# Antibody Fv variants against an ArpU family transcriptional regulator

Target, an ArpU family transcriptional regulator: MLELFREIDEKATQVKAKKILQIYRRLCRIAGSEYTVRSASAFSDQPRSKNNQPSKGLETFVVKRLDAEREKAEIDKAISLLSSDMYKEILIRRFCKARQCSNICIYMDLDLSESEFYREQSKALLEFAEWYKAGELLVFKP

Starting Fv, numbered sequentially along each chain: VH: QVQLVQSGAEVKKPGASVKVSCKAFGYTFTSHLIHWVRQAPGQGLEWVGWIRPSDGITNYAQKFQGRVTMTRDTSISTAYMELSRLRSDDTAVYYCARAGYFPHVLAIWGQGTMVTVSS VL: DIQMTQSPSSVSASVGDRVTIACRASESVYNKLNWYQQRPGKAPQLLIIAASNLVSGVPSRFSGSGSGTDFTLTINSLQPEDFATYYCQQGYSLRPTFGGGTKLEIK

Predicted structure:
């Protein structure tokens, strides 16, 4: 039974939010790199399988790419709904930009103290969890 | 203790506008979305939109785009819904409802405001 | 927008009966499907969150099930206070939508 007014377990919720955000760069690579990696080099041409689905690899690739795009879009949507540009900048720089930045790099670039950075990141993760798939990541205290 | 109290019934002519208020009590007004839902006499519930009181961002049902405006005044913990260019089929009870932690779960409802549009 | 279809639109039943109400979404809403009860002349009240989770204080004779596009609300051993209209509502998309309602009437 779910209680509407039970207190959120902030730490457990933030852990779940981090786990989802940590796959974002992989989702980008699956969605993007699989499109750009395909080569039609004549020297790599090997006999095709005789199965009834000669594009089976391509169909699987397209389905995997579309799934990655859908999951990426869910993360993008939740980030777009954060109430503060600072929250967005923190999560985008930490989890989404192709170049990985250390936390130290991020909070220096944003002109935040270390304690301000972790406090703002905690708030950003909680808001992300509220919006991602309509609150799927929220954890409540027993 | 948590409560939403809405403004009183309104009678309007076609083409006019109506603005319904929803005052929040017993919680931090900016912490939860406010949804608006209407119900024509004898009909089902129809979602109109939501507002996030902290920054005023809104989202409206497509049917109401261009005719509805949702606002809030955080100093008095009050949300507003304004519907313009009223038609007879806008006659309905208009509810405000507060989300819980799940933004699209309508946990607490106001008493409703009857808006009647007639010539 | 995601369309929600409820069936039946009305049902007649007696105290003690089991009643099942169906709700279908035009596309997957995962488990983000909520149920509301509305008694005549009253505002709706939340019954079930996320397909199957009863709100505190809701009698255990109410249960919900389903995921994706197909959901059900079941009332076991119907009581006089259960004669009301029931609405499903998807809360997955940024624009929530309600089903058309199911009016439960005493036979």
């Amino acid at each position: 039974m779910l209680e509407l007014f039970r207190e959120i377990d902030e730490k457990a919720t933030q852990v779940k939010a981090k786990k989802i955000l940590q796959i974002y760069r992989r989702l980008c690579r699956i969605a993007g790199s699989e499109y750009t990696v395909r080569s039609a080099s004549a020297f790599s041409d090997q006999p095709r399988s005789k199965n009834n689905q000669p594009s089976k690899g391509l169909e699987t690739f397209v389905v995997k790419r579309l799934d990655a795009e859908r999951e990426k879009a869910e993360i993008d949507k939740a980030i777009s709904l954060l109430s503060s540009d600072m929250y967005k900048e923190i999560l985008i720089r930490r989890f989404c930009k192709a170049r990985q930045c250390s936390n130290i790099c991020i909070y220096m670039d944003l002109d935040l103290s270390e304690s301000e950075f972790y406090r703002e990141q905690s708030k950003a993760l909680l808001e992300f969890a509220e919006w991602y798939k309509a609150g799927e990541l929220l954890v409540f205290k027993p | 203790q948590v409560q939403l109290v809405q403004s009183g019934a309104e009678v309007k002519k076609p083409g006019a506008s109506v603005k319904v208020s929803c005052k929040a009590f017993g919680y931090t007004f900016t912490s939860h979305l406010i949804h608006w839902v209407r119900q024509a006499p004898g009909q089902g519930l129809e979602w109109v939109g939501w507002i996030r009181p902290s920054d005023g961002i809104t989202n409206y049902a497509q049917k109401f785009q261009g005719r509805v405006t949702m606002t809030r005044d955080t100093s008095i913990s009050t949300a507003y819904m304004e519907l313009s260019r009223l038609r007879s089929d806008d006659t309905a009870v208009y509810y405000c409802a507060r989300a819980g932690y799940f933004p699209h779960v309508l946990a607490i409802w106001g008493q409703g405001t009857m808006v009647t549009v007639s010539s | 927008d995601i369309q929600m279809t409820q069936s039946p639109s009305s049902v007649s039943a007696s105290v003690g009966d089991r009643v099942t109400i169906a709700c279908r979404a035009s596309e997957s809403v995962y488990n983000k499907l909520n149920w509301y009860q509305q008694r005549p002349g009253k505002a709706p009240q939340l019954l079930i969150i996320a397909a199957s989770n009863l709100v505190s204080g809701v009698p255990s004779r109410f249960s919900g099930s389903g995921s994706g596009t197909d959901f059900t609300l079941t009332i076991n051993s119907l009581q006089p206070e259960d004669f009301a209209t029931y609405y499903c509502q998807q809360g997955y998309s940024l624009r929530p939508t309600f089903g058309g309602g199911t009016k439960l009437e005493i036979k």

All structures and binding changes here come from a computational model of the interface, and none is measured.

## The light-chain edge and the surface around target Trp131

Step 1 mutates light-chain valine 55 to tyrosine and serine 56 to lysine. In a word, the prediction is worse. Val55 only grazes target Leu2, and Ser56 grazes target Met1 and Leu2. The variant cannot be placed reliably, and such faint contacts do not explain the loss. The start remains the working design.

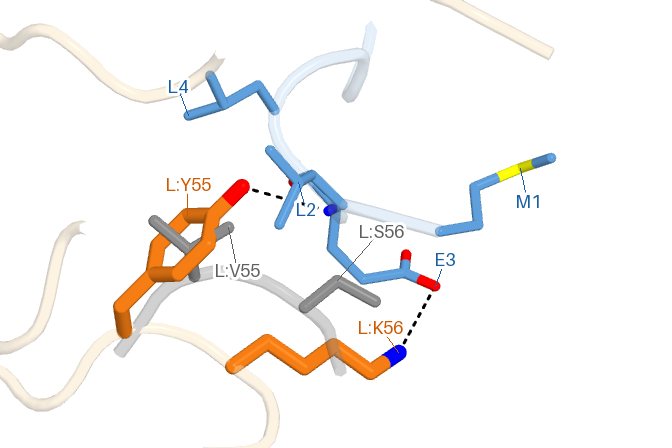
Light-chain valine 55 to tyrosine and serine 56 to lysine near target Met1 to Leu4, with old side chains gray, new ones orange and target residues blue. Here and below, any dashes link polar atoms that lie close in one sampled model; the discussion ignores those that don't recur across predictions.

Step 2 mutates heavy-chain arginine 52 to valine. When this is applied, contact with the target is predicted to weaken sharply. Arg52 hydrogen-bonds to the backbone of target Leu81 and rests against Ser83 and Trp131. No dependable pose emerges, but valine has neither the reach nor a side-chain donor for that bond, which probably matters.

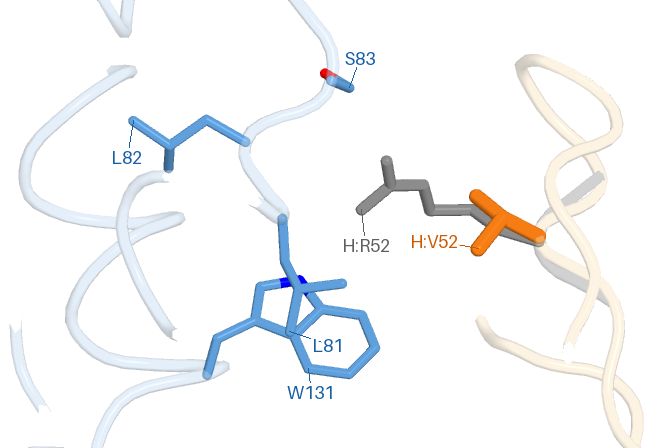
Heavy-chain arginine 52 to valine, overlaid on the earlier pose near target Leu81, Ser83 and Trp131.

Step 3 mutates heavy-chain leucine 33 to phenylalanine. Think of it as a downgrade to predicted binding. Leu33 sits against target Trp131. The new ring's placement is uncertain; although still hydrophobic, it may be too bulky for the space.

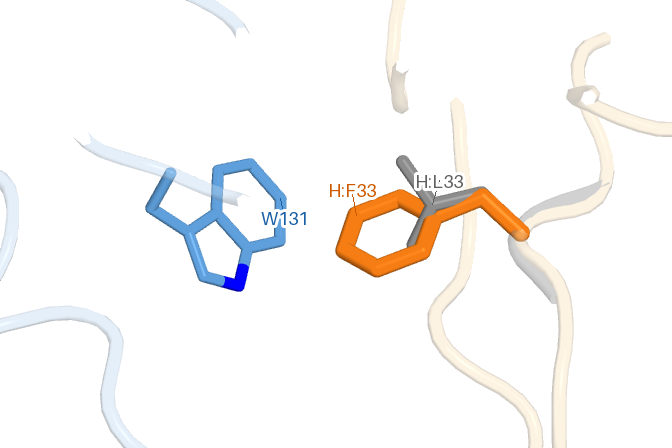
Heavy-chain leucine 33 to phenylalanine, overlaid on the earlier pose beside target Trp131.

Step 4 combines heavy-chain isoleucine 108 to tryptophan with light-chain lysine 32 to valine. The pair seems to diminish modelled affinity. Ile108 contacts target Phe5, and Lys32 contacts target Ala134. Crowding at the first site or lost reach at the second is plausible, but there is no trustworthy pose and neither mutation is isolated.

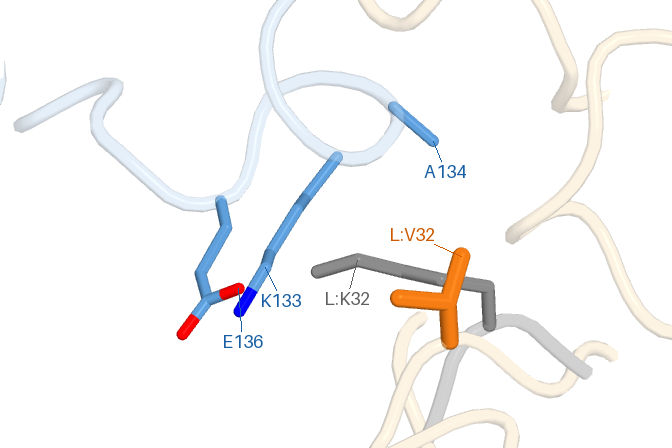
Light-chain lysine 32 to valine near target Lys133, Ala134 and Glu136.

Step 5 mutates heavy-chain tryptophan 50 to arginine. With it, the modelled complex seems much more loosely bound. Trp50 lies against target Trp131, while the variant has no settled pose. A flexible, charged side chain is probably a poor substitute for that broad aromatic surface.

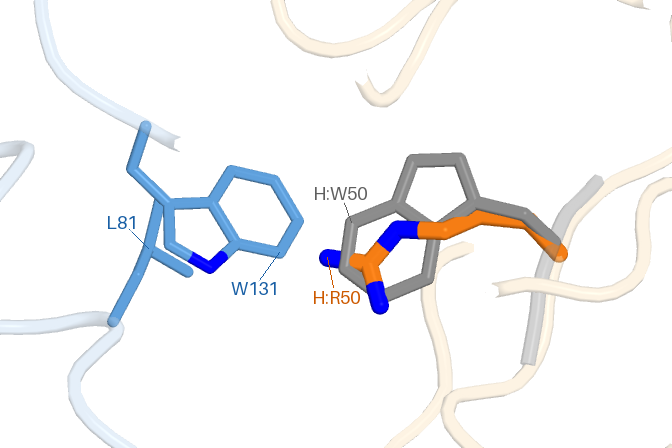
Heavy-chain tryptophan 50 to arginine, overlaid on the earlier pose near target Leu81 and Trp131.

Step 6 mutates light-chain leucine 94 to valine. My one-word summary of the prediction is worse. Leu94 nestles among target Lys77, Leu81 and Trp131, all helical residues. Valine's contacts are unresolved, but it may be too short to span them.

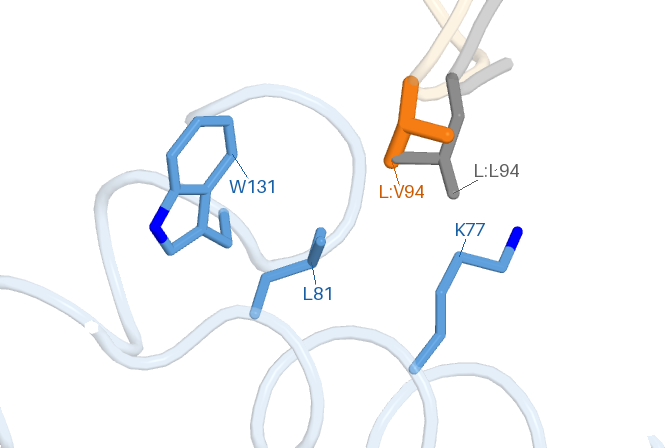
Light-chain leucine 94 to valine near target Lys77, Leu81 and Trp131.

## The heavy-chain and light-chain loops

Step 7 mutates heavy-chain arginine 52 to histidine and tyrosine 101 to tryptophan. With both applied, contact with the target is expected to weaken greatly. Tyr101 lies against target Ile8 and Phe140, and the variant gives no reliable geometry. Losing the Arg52 hydrogen bond would fit step 2, though the larger ring at 101 may also contribute.

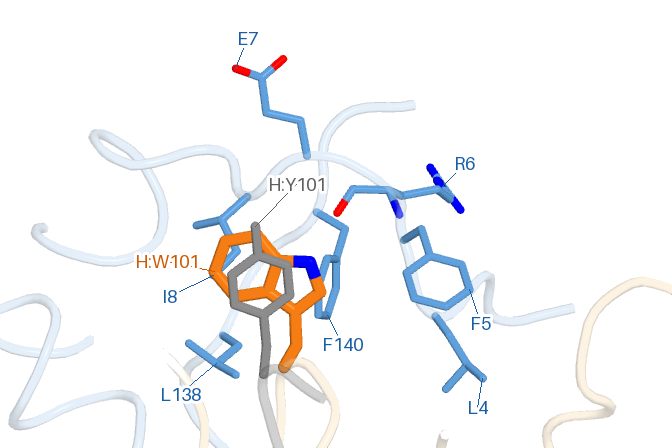
Heavy-chain tyrosine 101 to tryptophan, overlaid on the earlier pose near target Leu4 to Ile8, Leu138 and Phe140.

Step 8 mutates light-chain valine 55 to tyrosine alone. Count it as a downgrade to computed binding. The lysine in step 1 is therefore not needed for a loss. Valine only brushes target Leu2 and tyrosine's position is unclear, so lack of room is just a guess.

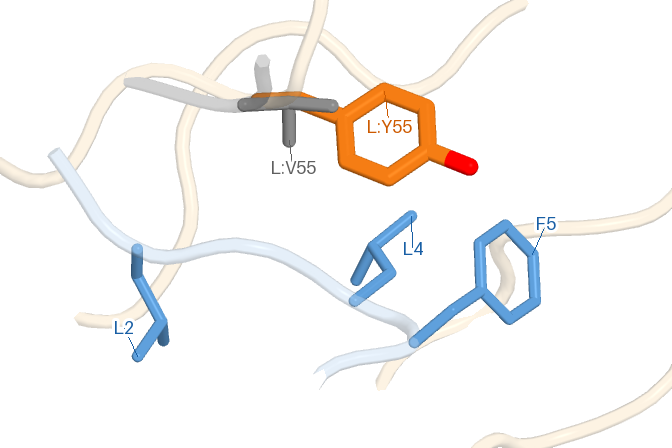
Light-chain valine 55 to tyrosine, overlaid on the earlier pose near target Leu2, Leu4 and Phe5.

Step 9 mutates heavy-chain proline 103 to alanine. This seems to cut predicted affinity severely. Pro103 presses on target Trp131, and its ring also restricts the CDR-H3 backbone. Alanine may sacrifice both contact and loop shape, though no firm structure confirms it.

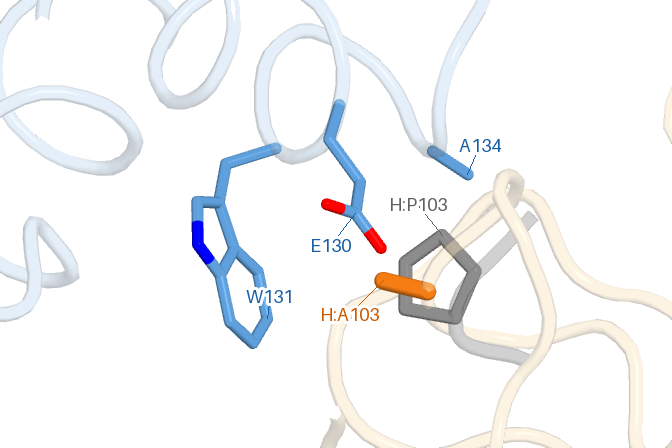
Heavy-chain proline 103 to alanine near target Glu130, Trp131 and Ala134.

Step 10 mutates light-chain tyrosine 92 to asparagine. The computed complex seems far more loosely bound. Tyr92 hydrogen-bonds to target Glu74. Asparagine, whose placement is uncertain, can also donate a hydrogen bond but probably cannot reach that carboxylate.

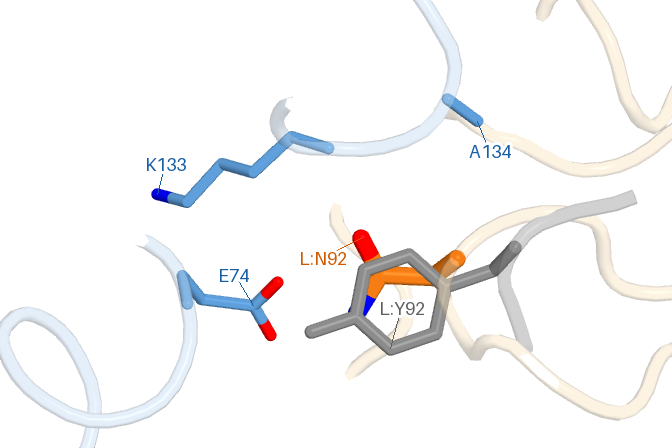
Light-chain tyrosine 92 to asparagine near target Glu74, Lys133 and Ala134.

Step 11 mutates light-chain lysine 32 to arginine. The predicted verdict, in a word, is worse. Lys32 leans on target Ala134, and arginine yields no clear pose. Since the charge is preserved, shape seems to matter here. No mutation has been carried forward so far.

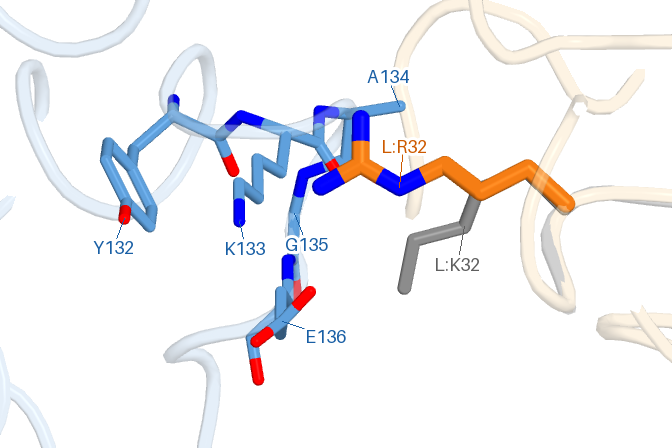
Light-chain lysine 32 to arginine, overlaid on the earlier pose near target Tyr132 to Glu136.

Step 12 mutates heavy-chain tyrosine 101 to asparagine. Once it is applied, contact with the target is predicted to strengthen. Asn101 keeps tyrosine's contacts with target Ile8 and Phe140 and adds hydrogen bonds to the backbone of target Leu4 and Arg6. A compact amide plausibly suits the exposed backbone of this loop. The variant becomes the working design.

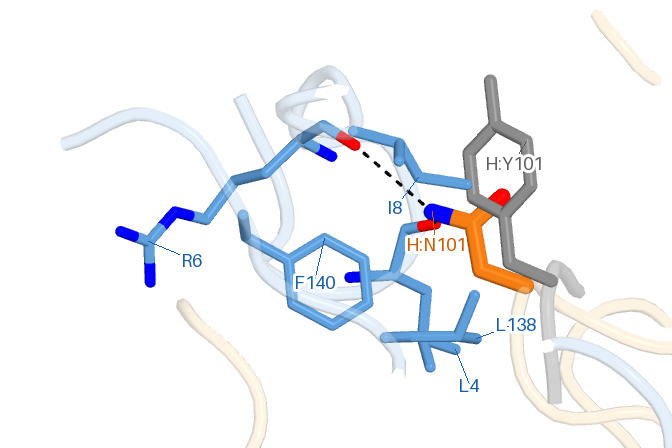
Heavy-chain tyrosine 101 to asparagine near target Leu4, Arg6, Ile8 and Phe140.

Step 13 mutates light-chain tyrosine 92 to glutamate. Think of this as a large downgrade to predicted binding. The new contacts are unknown, but glutamate removes the donor to target Glu74 and may repel it. Together with step 10, this suggests that tyrosine's reach and hydroxyl both help. Tyr92 stays.

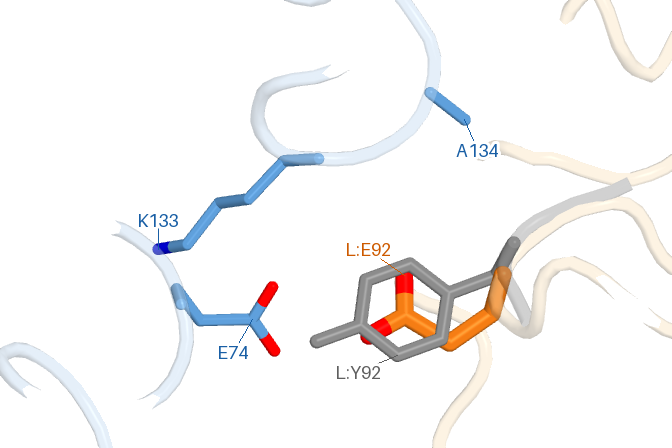
Light-chain tyrosine 92 to glutamate, overlaid on the earlier pose near target Glu74, Lys133 and Ala134.

## Around the target's terminal segments

Step 14 mutates heavy-chain serine 54 to isoleucine and asparagine 101 to histidine. Together they seem to enhance modelled affinity. Ser54 has no stable contact, whereas Ile54 just reaches target Ser83. His101 still meets target Ile8 and Phe140 but loses asparagine's backbone hydrogen bonds. These contacts do not explain the gain, and neither mutation can be credited alone. Both enter the working design.

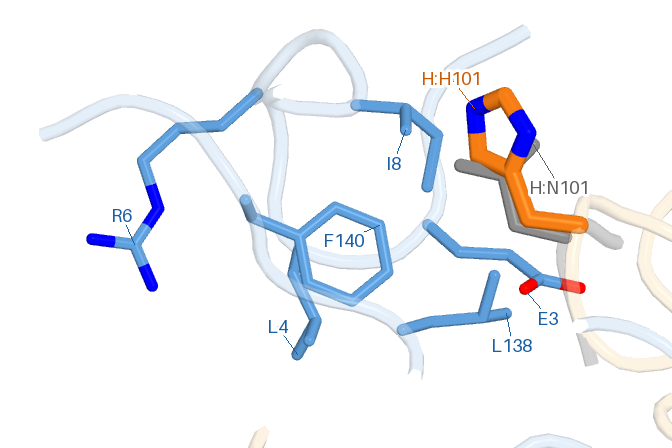
Heavy-chain asparagine 101 to histidine near target Leu4, Arg6, Ile8 and Phe140.

Step 15 mutates heavy-chain phenylalanine 102 to histidine and histidine 104 to tyrosine. With these, the predicted complex seems much more loosely held. Phe102 covers target Gly135, Leu138 and Phe140, while His104 skims target Trp131. A more polar ring at 102 may suit that nonpolar patch poorly, but the pose is unresolved and Tyr104 could also be responsible. Neither is kept.

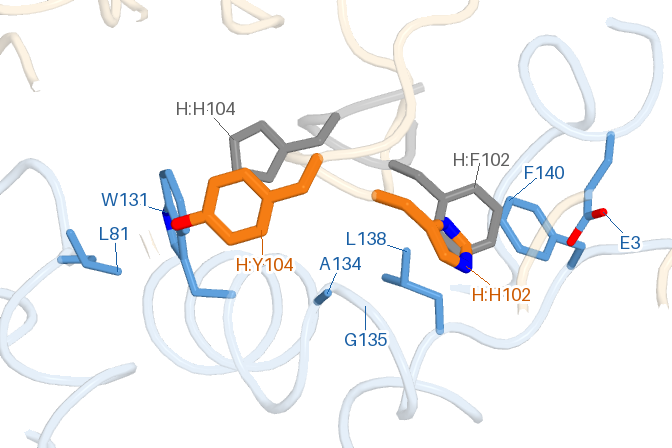
Heavy-chain phenylalanine 102 to histidine and histidine 104 to tyrosine near target Trp131, Gly135, Leu138 and Phe140.

Step 16 mutates light-chain lysine 32 to phenylalanine and serine 56 to methionine. Summed up briefly, the prediction is much worse. In the working design, Lys32 now forms a salt bridge with target Glu136 as well as touching Ala134, while light-chain Ser56 has no consistent contact. Losing the bridge is a plausible cause, though the mutations come together and give no credible pose. Both are dropped.

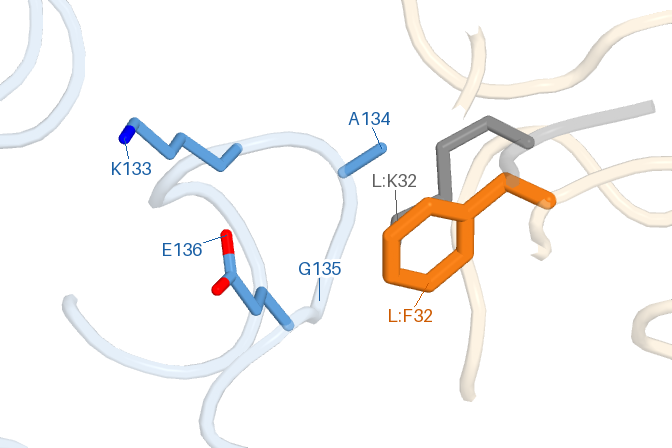
Light-chain lysine 32 to phenylalanine near target Lys133 to Glu136.

Step 17 mutates heavy-chain glycine 100 to histidine. With this applied, contact with the target is expected to strengthen. Glycine makes no lasting contact, whereas His100 lies against target Leu4 and Phe140, apparently filling a gap between the two ends of the target chain. Heavy-chain Pro103 also gains contact with target Ala134, and heavy-chain His104 settles against target Trp131, suggesting that the loop seats better. The mutation is kept.

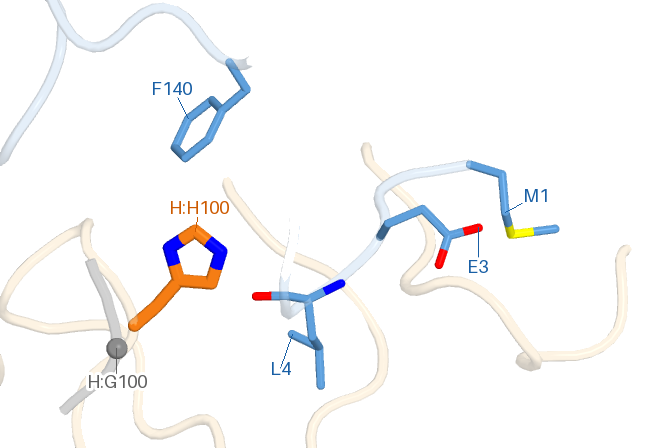
Heavy-chain glycine 100 to histidine near target Met1, Glu3, Leu4 and Phe140.

## The whole interface

The step 17 variant ranks best overall and is predicted to bind far better than the start, with a confidently modelled interface. It carries heavy-chain serine 54 to isoleucine, glycine 100 to histidine and tyrosine 101 to histidine.

Final design: VH: QVQLVQSGAEVKKPGASVKVSCKAFGYTFTSHLIHWVRQAPGQGLEWVGWIRPIDGITNYAQKFQGRVTMTRDTSISTAYMELSRLRSDDTAVYYCARAHHFPHVLAIWGQGTMVTVSS VL: DIQMTQSPSSVSASVGDRVTIACRASESVYNKLNWYQQRPGKAPQLLIIAASNLVSGVPSRFSGSGSGTDFTLTINSLQPEDFATYYCQQGYSLRPTFGGGTKLEIK

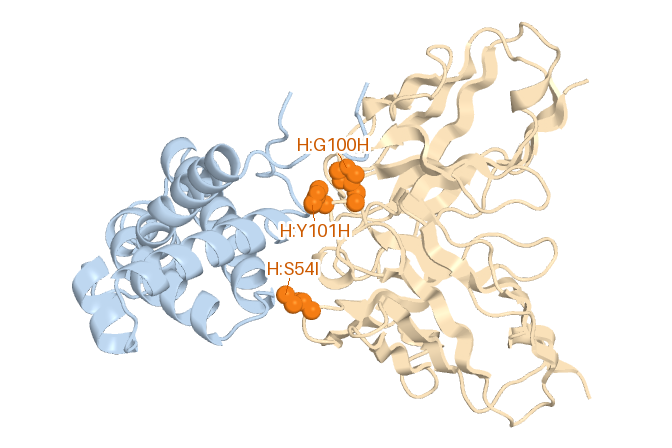
The whole final complex, with the target pale blue, the binder pale orange and side chains that differ from the start as orange spheres.

The predictions favor a close-fitting, largely hydrophobic cradle for target Trp131, built from heavy-chain Leu33, Trp50 and Pro103 and light-chain Leu94, with heavy-chain His104 alongside. Around it they favor long side chains with polar tips: heavy-chain Arg52 for the target Leu81 backbone, light-chain Tyr92 for target Glu74, and light-chain Lys32 for target Glu136.

At the target's termini, they favor compact rings at heavy-chain 100 and 101 and a nonpolar aromatic at 102, all meeting target Phe140. Asparagine also outranks tyrosine at 101. Heavy-chain Val2 and Ile108 supply aliphatic contact with target Phe5, while light-chain Leu54 and Ser56 form backbone hydrogen bonds with target Leu2.

The predictions argue against shortening heavy-chain 52 or light-chain 92 and 94, and against aromatic bulk at heavy-chain 33 or light-chain 55. They also disfavor arginine at heavy-chain 50 or light-chain 32, and giving up the proline at heavy-chain 103.